The target is nucleoside-diphosphate kinase from Actinomycetes.

Target sequence: MDNTLILMKPDVYERGLQAEILEAIRQLPLTLEEHFQVRFTPEGIFELWPRIYGWRWTNSLMEDFPHHPLDAYVLTGDGAVPTVIEFKDALREQRSQVNSYRNMLHSPDDQAAFDREYRYLDSIRVA

Starting nanobody, numbered sequentially along the chain: QVQLVETGGGSVQAGDSLTLSCAASERISNLIFMGWYRQVPGKEREPVAALIAGPTTKNYADSVEGRFTISRDNAKNTMYLRMSSLKPEDTAVYYCAALITESEDRFTFYWGQGTQVTVSS

Co-folded model of the target and the binder:
């Protein structure tokens, strides 16, 4: 039984995709355990991406992520981490380039990343 | 405009095997995932198995893990659910569904009409 999470990135809101993506999340063969909102500070993005390459992307993240609360979802199930990784990759219209800012969703790469990222996101809840 | 049609349902005894088919009316482009779902009267529809596009990652609900196998034949536009070691609690109407990117700003589920599976003791 694995835990993972999905964080909606600002481009989901710019495109009005929140409800459609949530419906898709609900249809995965995983259990949706938790939903909450978070508010980033500009520096908070480094808790998810400690080593950001492509310095132009860093400024965009630091500007856009704090702009409004973002939705986080916690999911459980066998193979939850790889399932969500494949799901987010499939949602993207084309192969995600190096532009992580405009690729809709974030999810942890493994259980250790989940533990660390969940602890941080939980500490910045606003709803 | 994609239509999904389930076939292969029926009545069997506990311990039997059954294979469901989900035929799509045309090749599905921009597929995000396909899956099987089931619904017992009076309960919400629940996911059973899913097949994510790209590398073919397969995922199963805990209650069917090790007993059910999902697969897809792209040449025939058909997805399968092989169900083995069937139990009375597997009795349900089974639906297939596909999540498709319709446009940059729209994702749509297409659902089949369902096929009944009944497992007797």
């Amino acid at each position: 039984m694995d835990n993972t999470l999905i964080l909606m990135k600002p481009d989901v809101y710019e495109r009005g995709l929140q409800a459609e993506i949530l419906e898709a999340i609900r249809q995965l063969p995983l259990t949706l355990e938790e939903h909450f909102q978070v508010r980033f500070t500009p520096e908070g993005i480094f808790e998810l991406w400690p080593r950001i390459y492509g310095w132009r992307w860093t400024n965009s993240l630091m500007e856009d992520f704090p702009h409004h609360p973002l939705d986080a979802y916690v999911l459980t199930g066998d193979g939850a981490v790889p399932t969500v990784i494949e799901f987010k990759d499939a949602l993207r219209e084309q192969r995600s380039q190096v532009n992580s800012y405009r690729n809709m969703l974030h999810s942890p790469d493994d259980q250790a990343a989940f533990d660390r990222e969940y602890r941080y996101l939980d500490s910045i809840r606003v709803a | 405009q994609v239509q999904l049609v389930e076939t292969g349902g029926g009545s069997v005894q506990a311990g039997d095997s059954l294979t469901l088919s989900c035929a799509a009316s045309e090749r599905i482009s921009n597929l995000i995932f396909m899956g099987w779902y089931r619904q017992v009267p009076g309960k919400e529809r629940e996911p059973v198995a899913a097949l994510i596009a790209g590398p073919t990652t397969k995922n199963y609900a805990d209650s069917v893990e090790g007993r059910f196998t999902i697969s897809r034949d792209n040449a025939k536009n058909t997805m399968y659910l092989r169900m083995s070691s069937l139990k009375p609690e597997d009795t349900a109407v089974y639906y297939c569904a596909a999540l498709i990117t319709e446009s940059e700003d729209r994702f749509t589920f297409y659902w089949g009409q369902g096929t009944q599976v009944t497992v007797s003791s």

All structures and binding outcomes here are computed predictions, not measurements.

## Step 1: I32L/S103W

With I32L/S103W, predicted affinity decreases. The binder's Ile32, in CDR1, rests on a hydrophobic patch formed by target Phe87, Ala90 and Leu91, while Ser103 in CDR3 has no steady partner. The variant cannot be placed reliably, so either replacement could be responsible. The starting design remains the current lead.

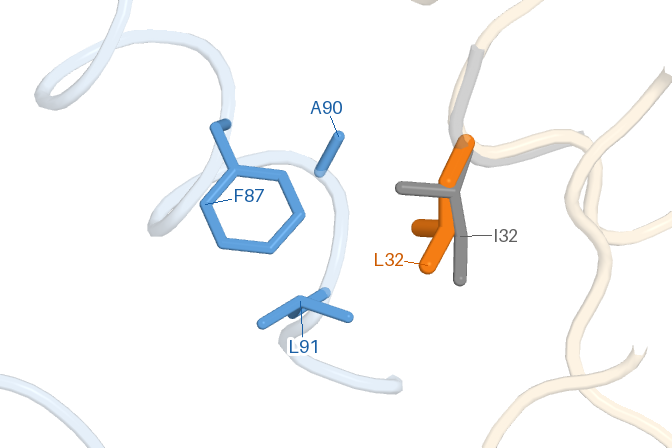
I32L overlaid on the earlier pose, with the old side chain gray, the new one orange, and target Phe87, Ala90 and Leu91 blue. Throughout, dashed lines are the polar contacts of just the one model drawn; only those that persist from model to model count as bonds in the text.

## Step 2: S103G/F107Y

S103G/F107Y is predicted to make a looser binder than the current lead. Phe107, in CDR3, lies against target Leu17 and Leu91, and its backbone hydrogen-bonds to target Glu20. Tyrosine brings a polar hydroxyl to this greasy spot, and no dependable binding pose emerges for the pair.

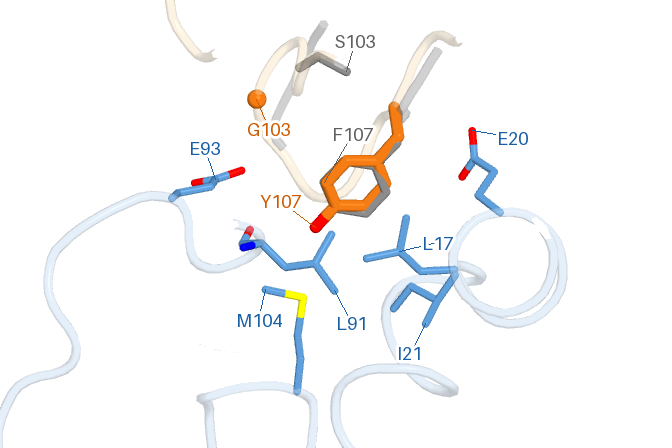
S103G/F107Y overlaid on the earlier pose, near target Leu17, Glu20 and Leu91.

## Step 3: L99M/F109K

The bottom line on L99M/F109K is poorer predicted binding. In CDR3, Leu99 touches target Ala24, and Phe109 covers target Glu23, Ala24 and Gln27. The new contacts are uncertain. A flexible, charged lysine may cover this helical surface less well than a flat ring, though methionine could also contribute.

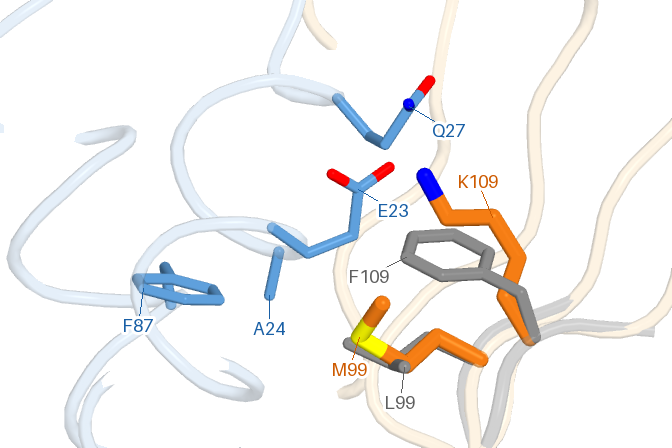
L99M/F109K overlaid on the earlier pose, near target Glu23, Ala24 and Gln27.

## Step 4: F107Y

With F107Y alone, modelled binding is diminished. The pose is again uncertain, but the only difference from the current lead is one hydroxyl. Burying it near target Leu17 and Leu91 probably costs hydrogen bonds to water that leucine side chains cannot replace.

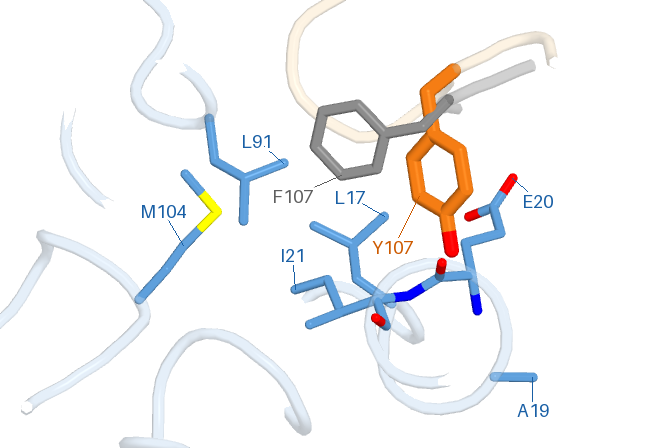
F107Y overlaid on the earlier pose, near target Leu17, Ile21 and Leu91.

## Step 5: P55G

P55G is predicted to give a far better binder and becomes the current lead. Pro55, in CDR2, leans on target Glu86, which glycine only grazes. The gains come elsewhere: the binder's Phe33, Pro47 and Ile52 reach target Ala24, Gln27 and Phe87, respectively, and its Asp62 no longer sits near the like-charged target Asp78. Removing a rigid proline may let the whole interface settle.

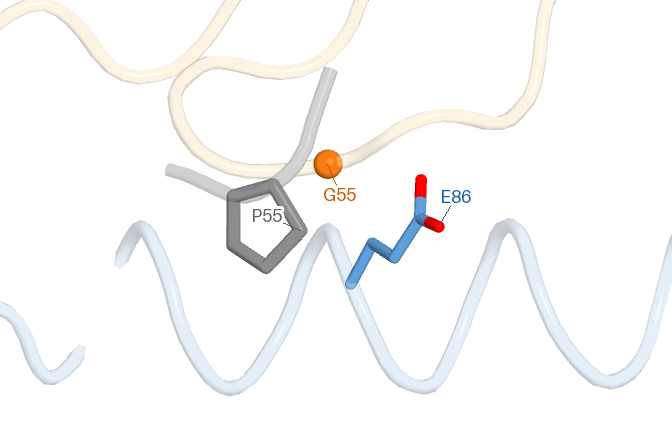
P55G beside target Glu86.

## Step 6: T101M/D105G

T101M/D105G comes out as strongly affinity-reducing in the prediction. The binder's Thr101 has no steady contact, but its Asp105 forms a salt bridge with target Arg15, which glycine cannot do. That loss may matter in this version of CDR3, but without a reliable pose the cause stays open.

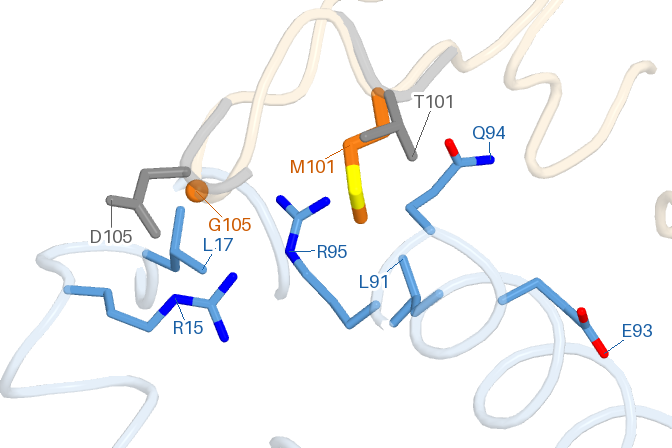
T101M/D105G near target Arg15, Gln94 and Arg95.

## Step 7: F33Y/G55R/T56N/T57L

As a result of F33Y/G55R/T56N/T57L, predicted affinity falls sharply. The binder's Phe33 nestles among target Ala24, Gln27, Leu28 and Phe87, while its Thr56 and Thr57 hydrogen-bond to target Glu86. The variant gives up both glycine's flexibility and the Thr57 hydroxyl. Its placement is uncertain, and no single replacement can be blamed.

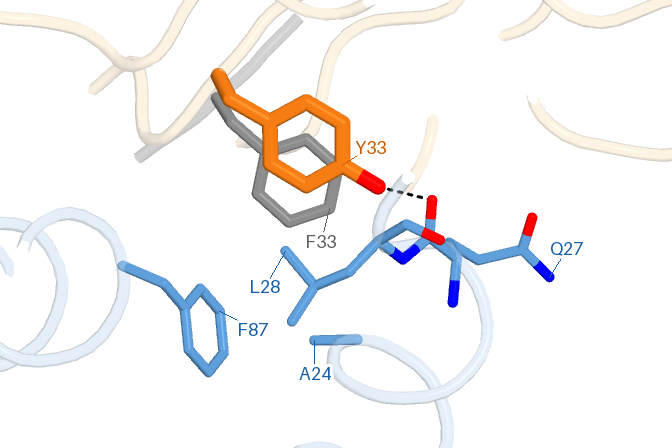
F33Y among target Ala24, Gln27, Leu28 and Phe87.

## Step 8: T101N/F107L

T101N/F107L is expected to make a tighter binder, and both replacements carry forward. Unlike threonine, Asn101 hydrogen-bonds to target Arg95 and the backbone of target Gln94. Leu107 stays against target Leu91 and packs against Glu20, giving up the ring's contacts with Leu17 and Ile21 and the backbone bond to Glu20. The salt bridge to target Arg15 passes from the binder's Asp105 to Glu104, suggesting that CDR3 rearranges.

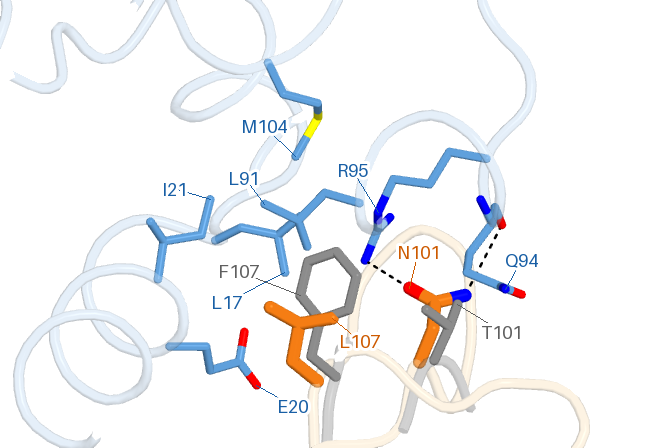
T101N/F107L near target Glu20, Leu91, Gln94 and Arg95.

## Step 9: G55N/T56E

For G55N/T56E, the bottom line is much poorer predicted binding. Asn55 presses more closely on target Glu86, but binder positions 56 and 57 lose their backbone hydrogen bonds to it. The binder's Ile32 and Ile52 also slip off target Leu91 and Phe87, respectively. Reduced flexibility, or a new negative charge near that target glutamate, could explain the disruption.

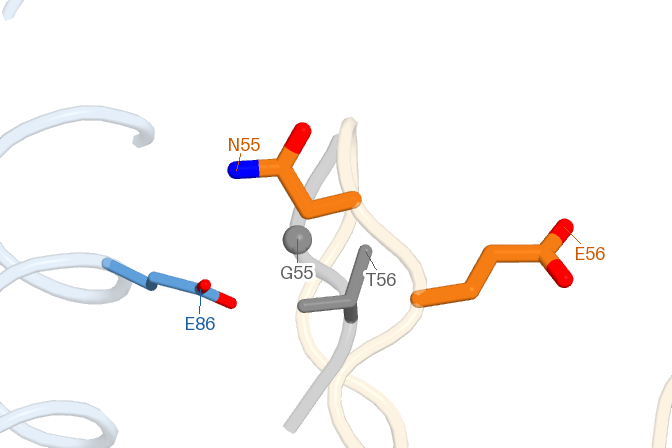
G55N/T56E beside target Glu86.

## Step 10: F33P

In the F33P mutant, modelled binding is greatly diminished. No trustworthy pose emerges. Proline probably cannot fill the space the aromatic ring occupies between target Ala24, Gln27, Leu28 and Phe87, and it may also distort the binder's backbone.

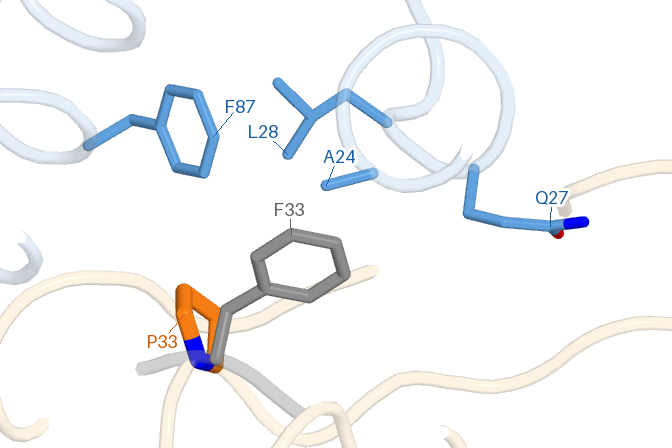
F33P overlaid on the earlier pose, among target Ala24, Gln27, Leu28 and Phe87.

## Step 11: N30S/L31G

N30S/L31G is predicted to give a far worse binder. Both original CDR1 residues only brush target Gln94, and the variant's pose is uncertain, so contacts do not explain the drop. The replacements may unsettle the loop that presents the binder's Ile32 and Phe33.

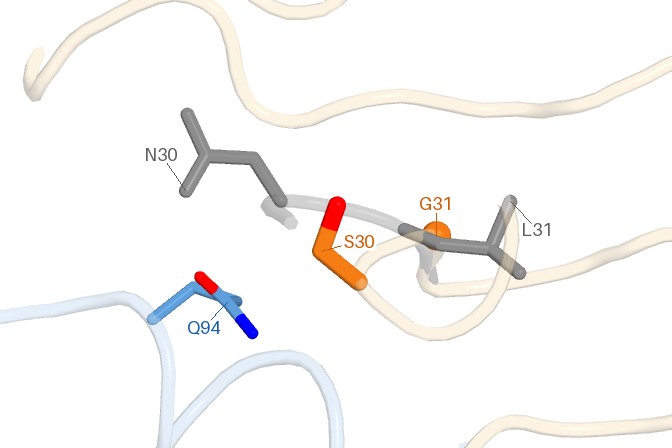
N30S/L31G overlaid on the earlier pose, near target Gln94.

## Step 12: T57R/N101M

The prediction classes T57R/N101M as affinity-enhancing, making it the current lead. Arg57 loses threonine's side-chain hydrogen bond to target Glu86 but keeps the backbone one, reaches target Pro82 and hydrogen-bonds to target Thr83. Its positive charge may suit this acidic neighborhood. Met101 gives up asparagine's hydrogen bonds while still resting on target Gln94. Either replacement could drive the gain.

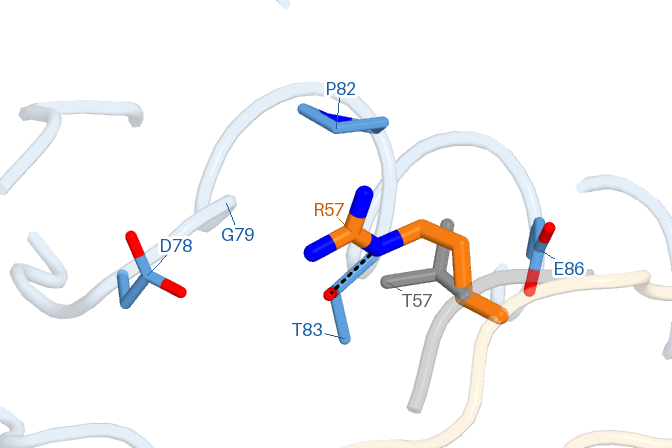
T57R near target Pro82, Thr83 and Glu86.

## Step 13: I52L

With I52L, predicted affinity drops steeply. Ile52, in CDR2, touches target Thr83, Glu86 and Phe87. Leucine loses Thr83, and the binder's Thr56 loses its backbone bond to Glu86. The two side chains are the same size, so the fit seems to depend on where they branch.

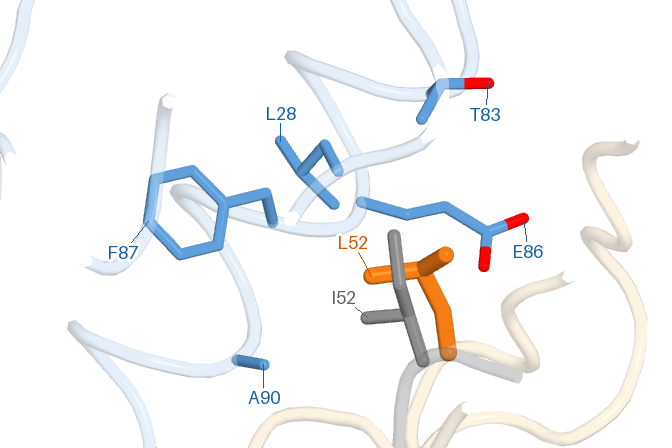
I52L near target Thr83, Glu86 and Phe87.

## Step 14: R57T/D105G

R57T/D105G is predicted to bind neither tighter nor looser, so the current lead stays. Thr57 trades arginine's contacts with target Pro82 and Thr83 for a side-chain bond to Glu86. The binder's Asp105 now only grazes target Arg15, so glycine has little to lose, and binder positions 106 and 107 gain contacts with target Glu20.

This variant differs from that of step 6 only by F107L, which suggests that leucine suits this loop much better than phenylalanine.

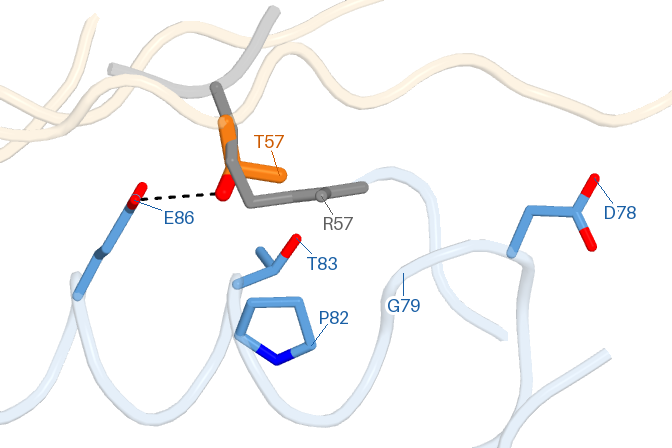
R57T near target Pro82, Thr83 and Glu86.

## Step 15: L31Y

The verdict on L31Y is poorer predicted binding. Tyrosine, like leucine, hardly reaches target Gln94, so the larger ring adds no useful contact. Meanwhile the binder's Arg57 loses its backbone bond to target Glu86, hinting at an indirect effect.

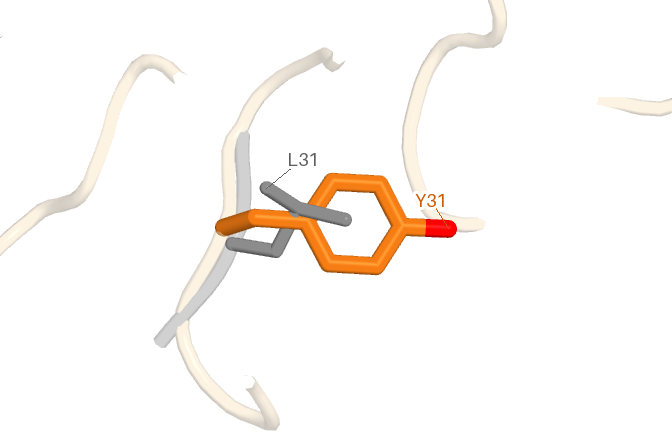
L31Y, with no target residue close enough to draw.

## Step 16: M101E

With M101E, computed binding is diminished. Both side chains rest on target Gln94, so the contacts offer little explanation. Glutamate forms no salt bridge with nearby target Arg95, and may pay for partly burying an unpaired charge.

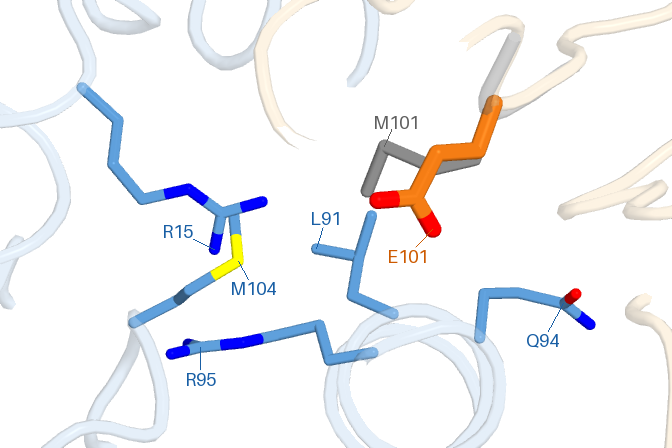
M101E near target Leu91, Gln94 and Arg95.

## Step 17: N30G/F33Y/D105G/R106H

N30G/F33Y/D105G/R106H is predicted to give a better binder, and all four replacements are kept. Tyr33 retains the ring contacts with target Gln27, Leu28 and Phe87 and hydrogen-bonds to the backbone of target Ala24. Where Arg106 only skims target Leu17, His106 packs against target Glu20 and hydrogen-bonds to it, and the binder's Leu107 gains a backbone bond there too. Both glycines touch the target only lightly. The new bonds plausibly help, though no replacement is isolated. F33Y also appears in step 7, a reminder that a losing combination does not rule out its members.

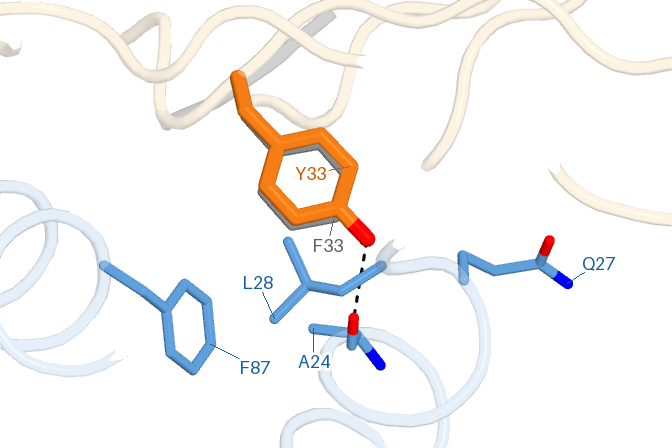
F33Y among target Ala24, Gln27, Leu28 and Phe87.

## The final design

The best design overall comes from step 17. It carries N30G/F33Y/P55G/T57R/T101M/D105G/R106H/F107L and is predicted to bind far better than the start, with a confidently modelled interface.

Final sequence: QVQLVETGGGSVQAGDSLTLSCAASERISGLIYMGWYRQVPGKEREPVAALIAGGTRKNYADSVEGRFTISRDNAKNTMYLRMSSLKPEDTAVYYCAALIMESEGHLTFYWGQGTQVTVSS

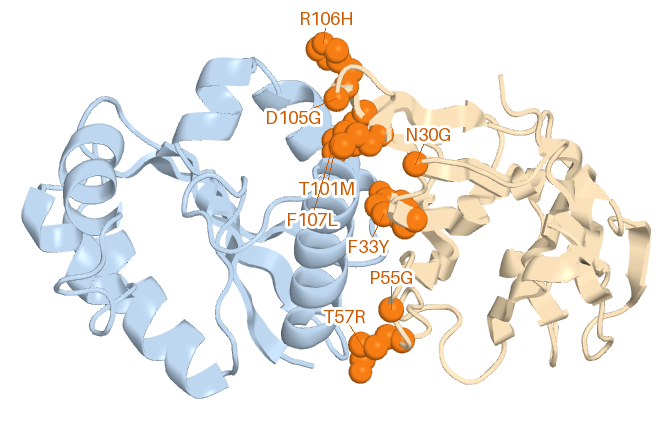
The final complex, with the target pale blue, the binder pale orange and side chains that differ from the start as orange spheres.

## What this target wants

The predictions favor a closely fitted hydrophobic center, with the binder's Ile32, an aromatic ring at 33 and Ile52 gathered around target Phe87. Beside it, the binder's Tyr37, Pro47, Phe109 and Trp111 surround target Gln27.

In CDR2, they favor glycine at 55 and backbone hydrogen bonds from 56 and 57 to target Glu86, with arginine or threonine workable at 57. In CDR3, the favored combination puts Met101 and Leu107 against target Leu91 and a hydrogen-bonding histidine at 106 beside target Glu20. In that setting, a salt bridge to target Arg15 appears dispensable.

On the binder, the predictions argue against proline at 33 or 55, leucine at 52, tyrosine at 31 or 107, and glutamate at 101. They also disfavor changes that cost CDR2 its backbone hydrogen bonds to target Glu86.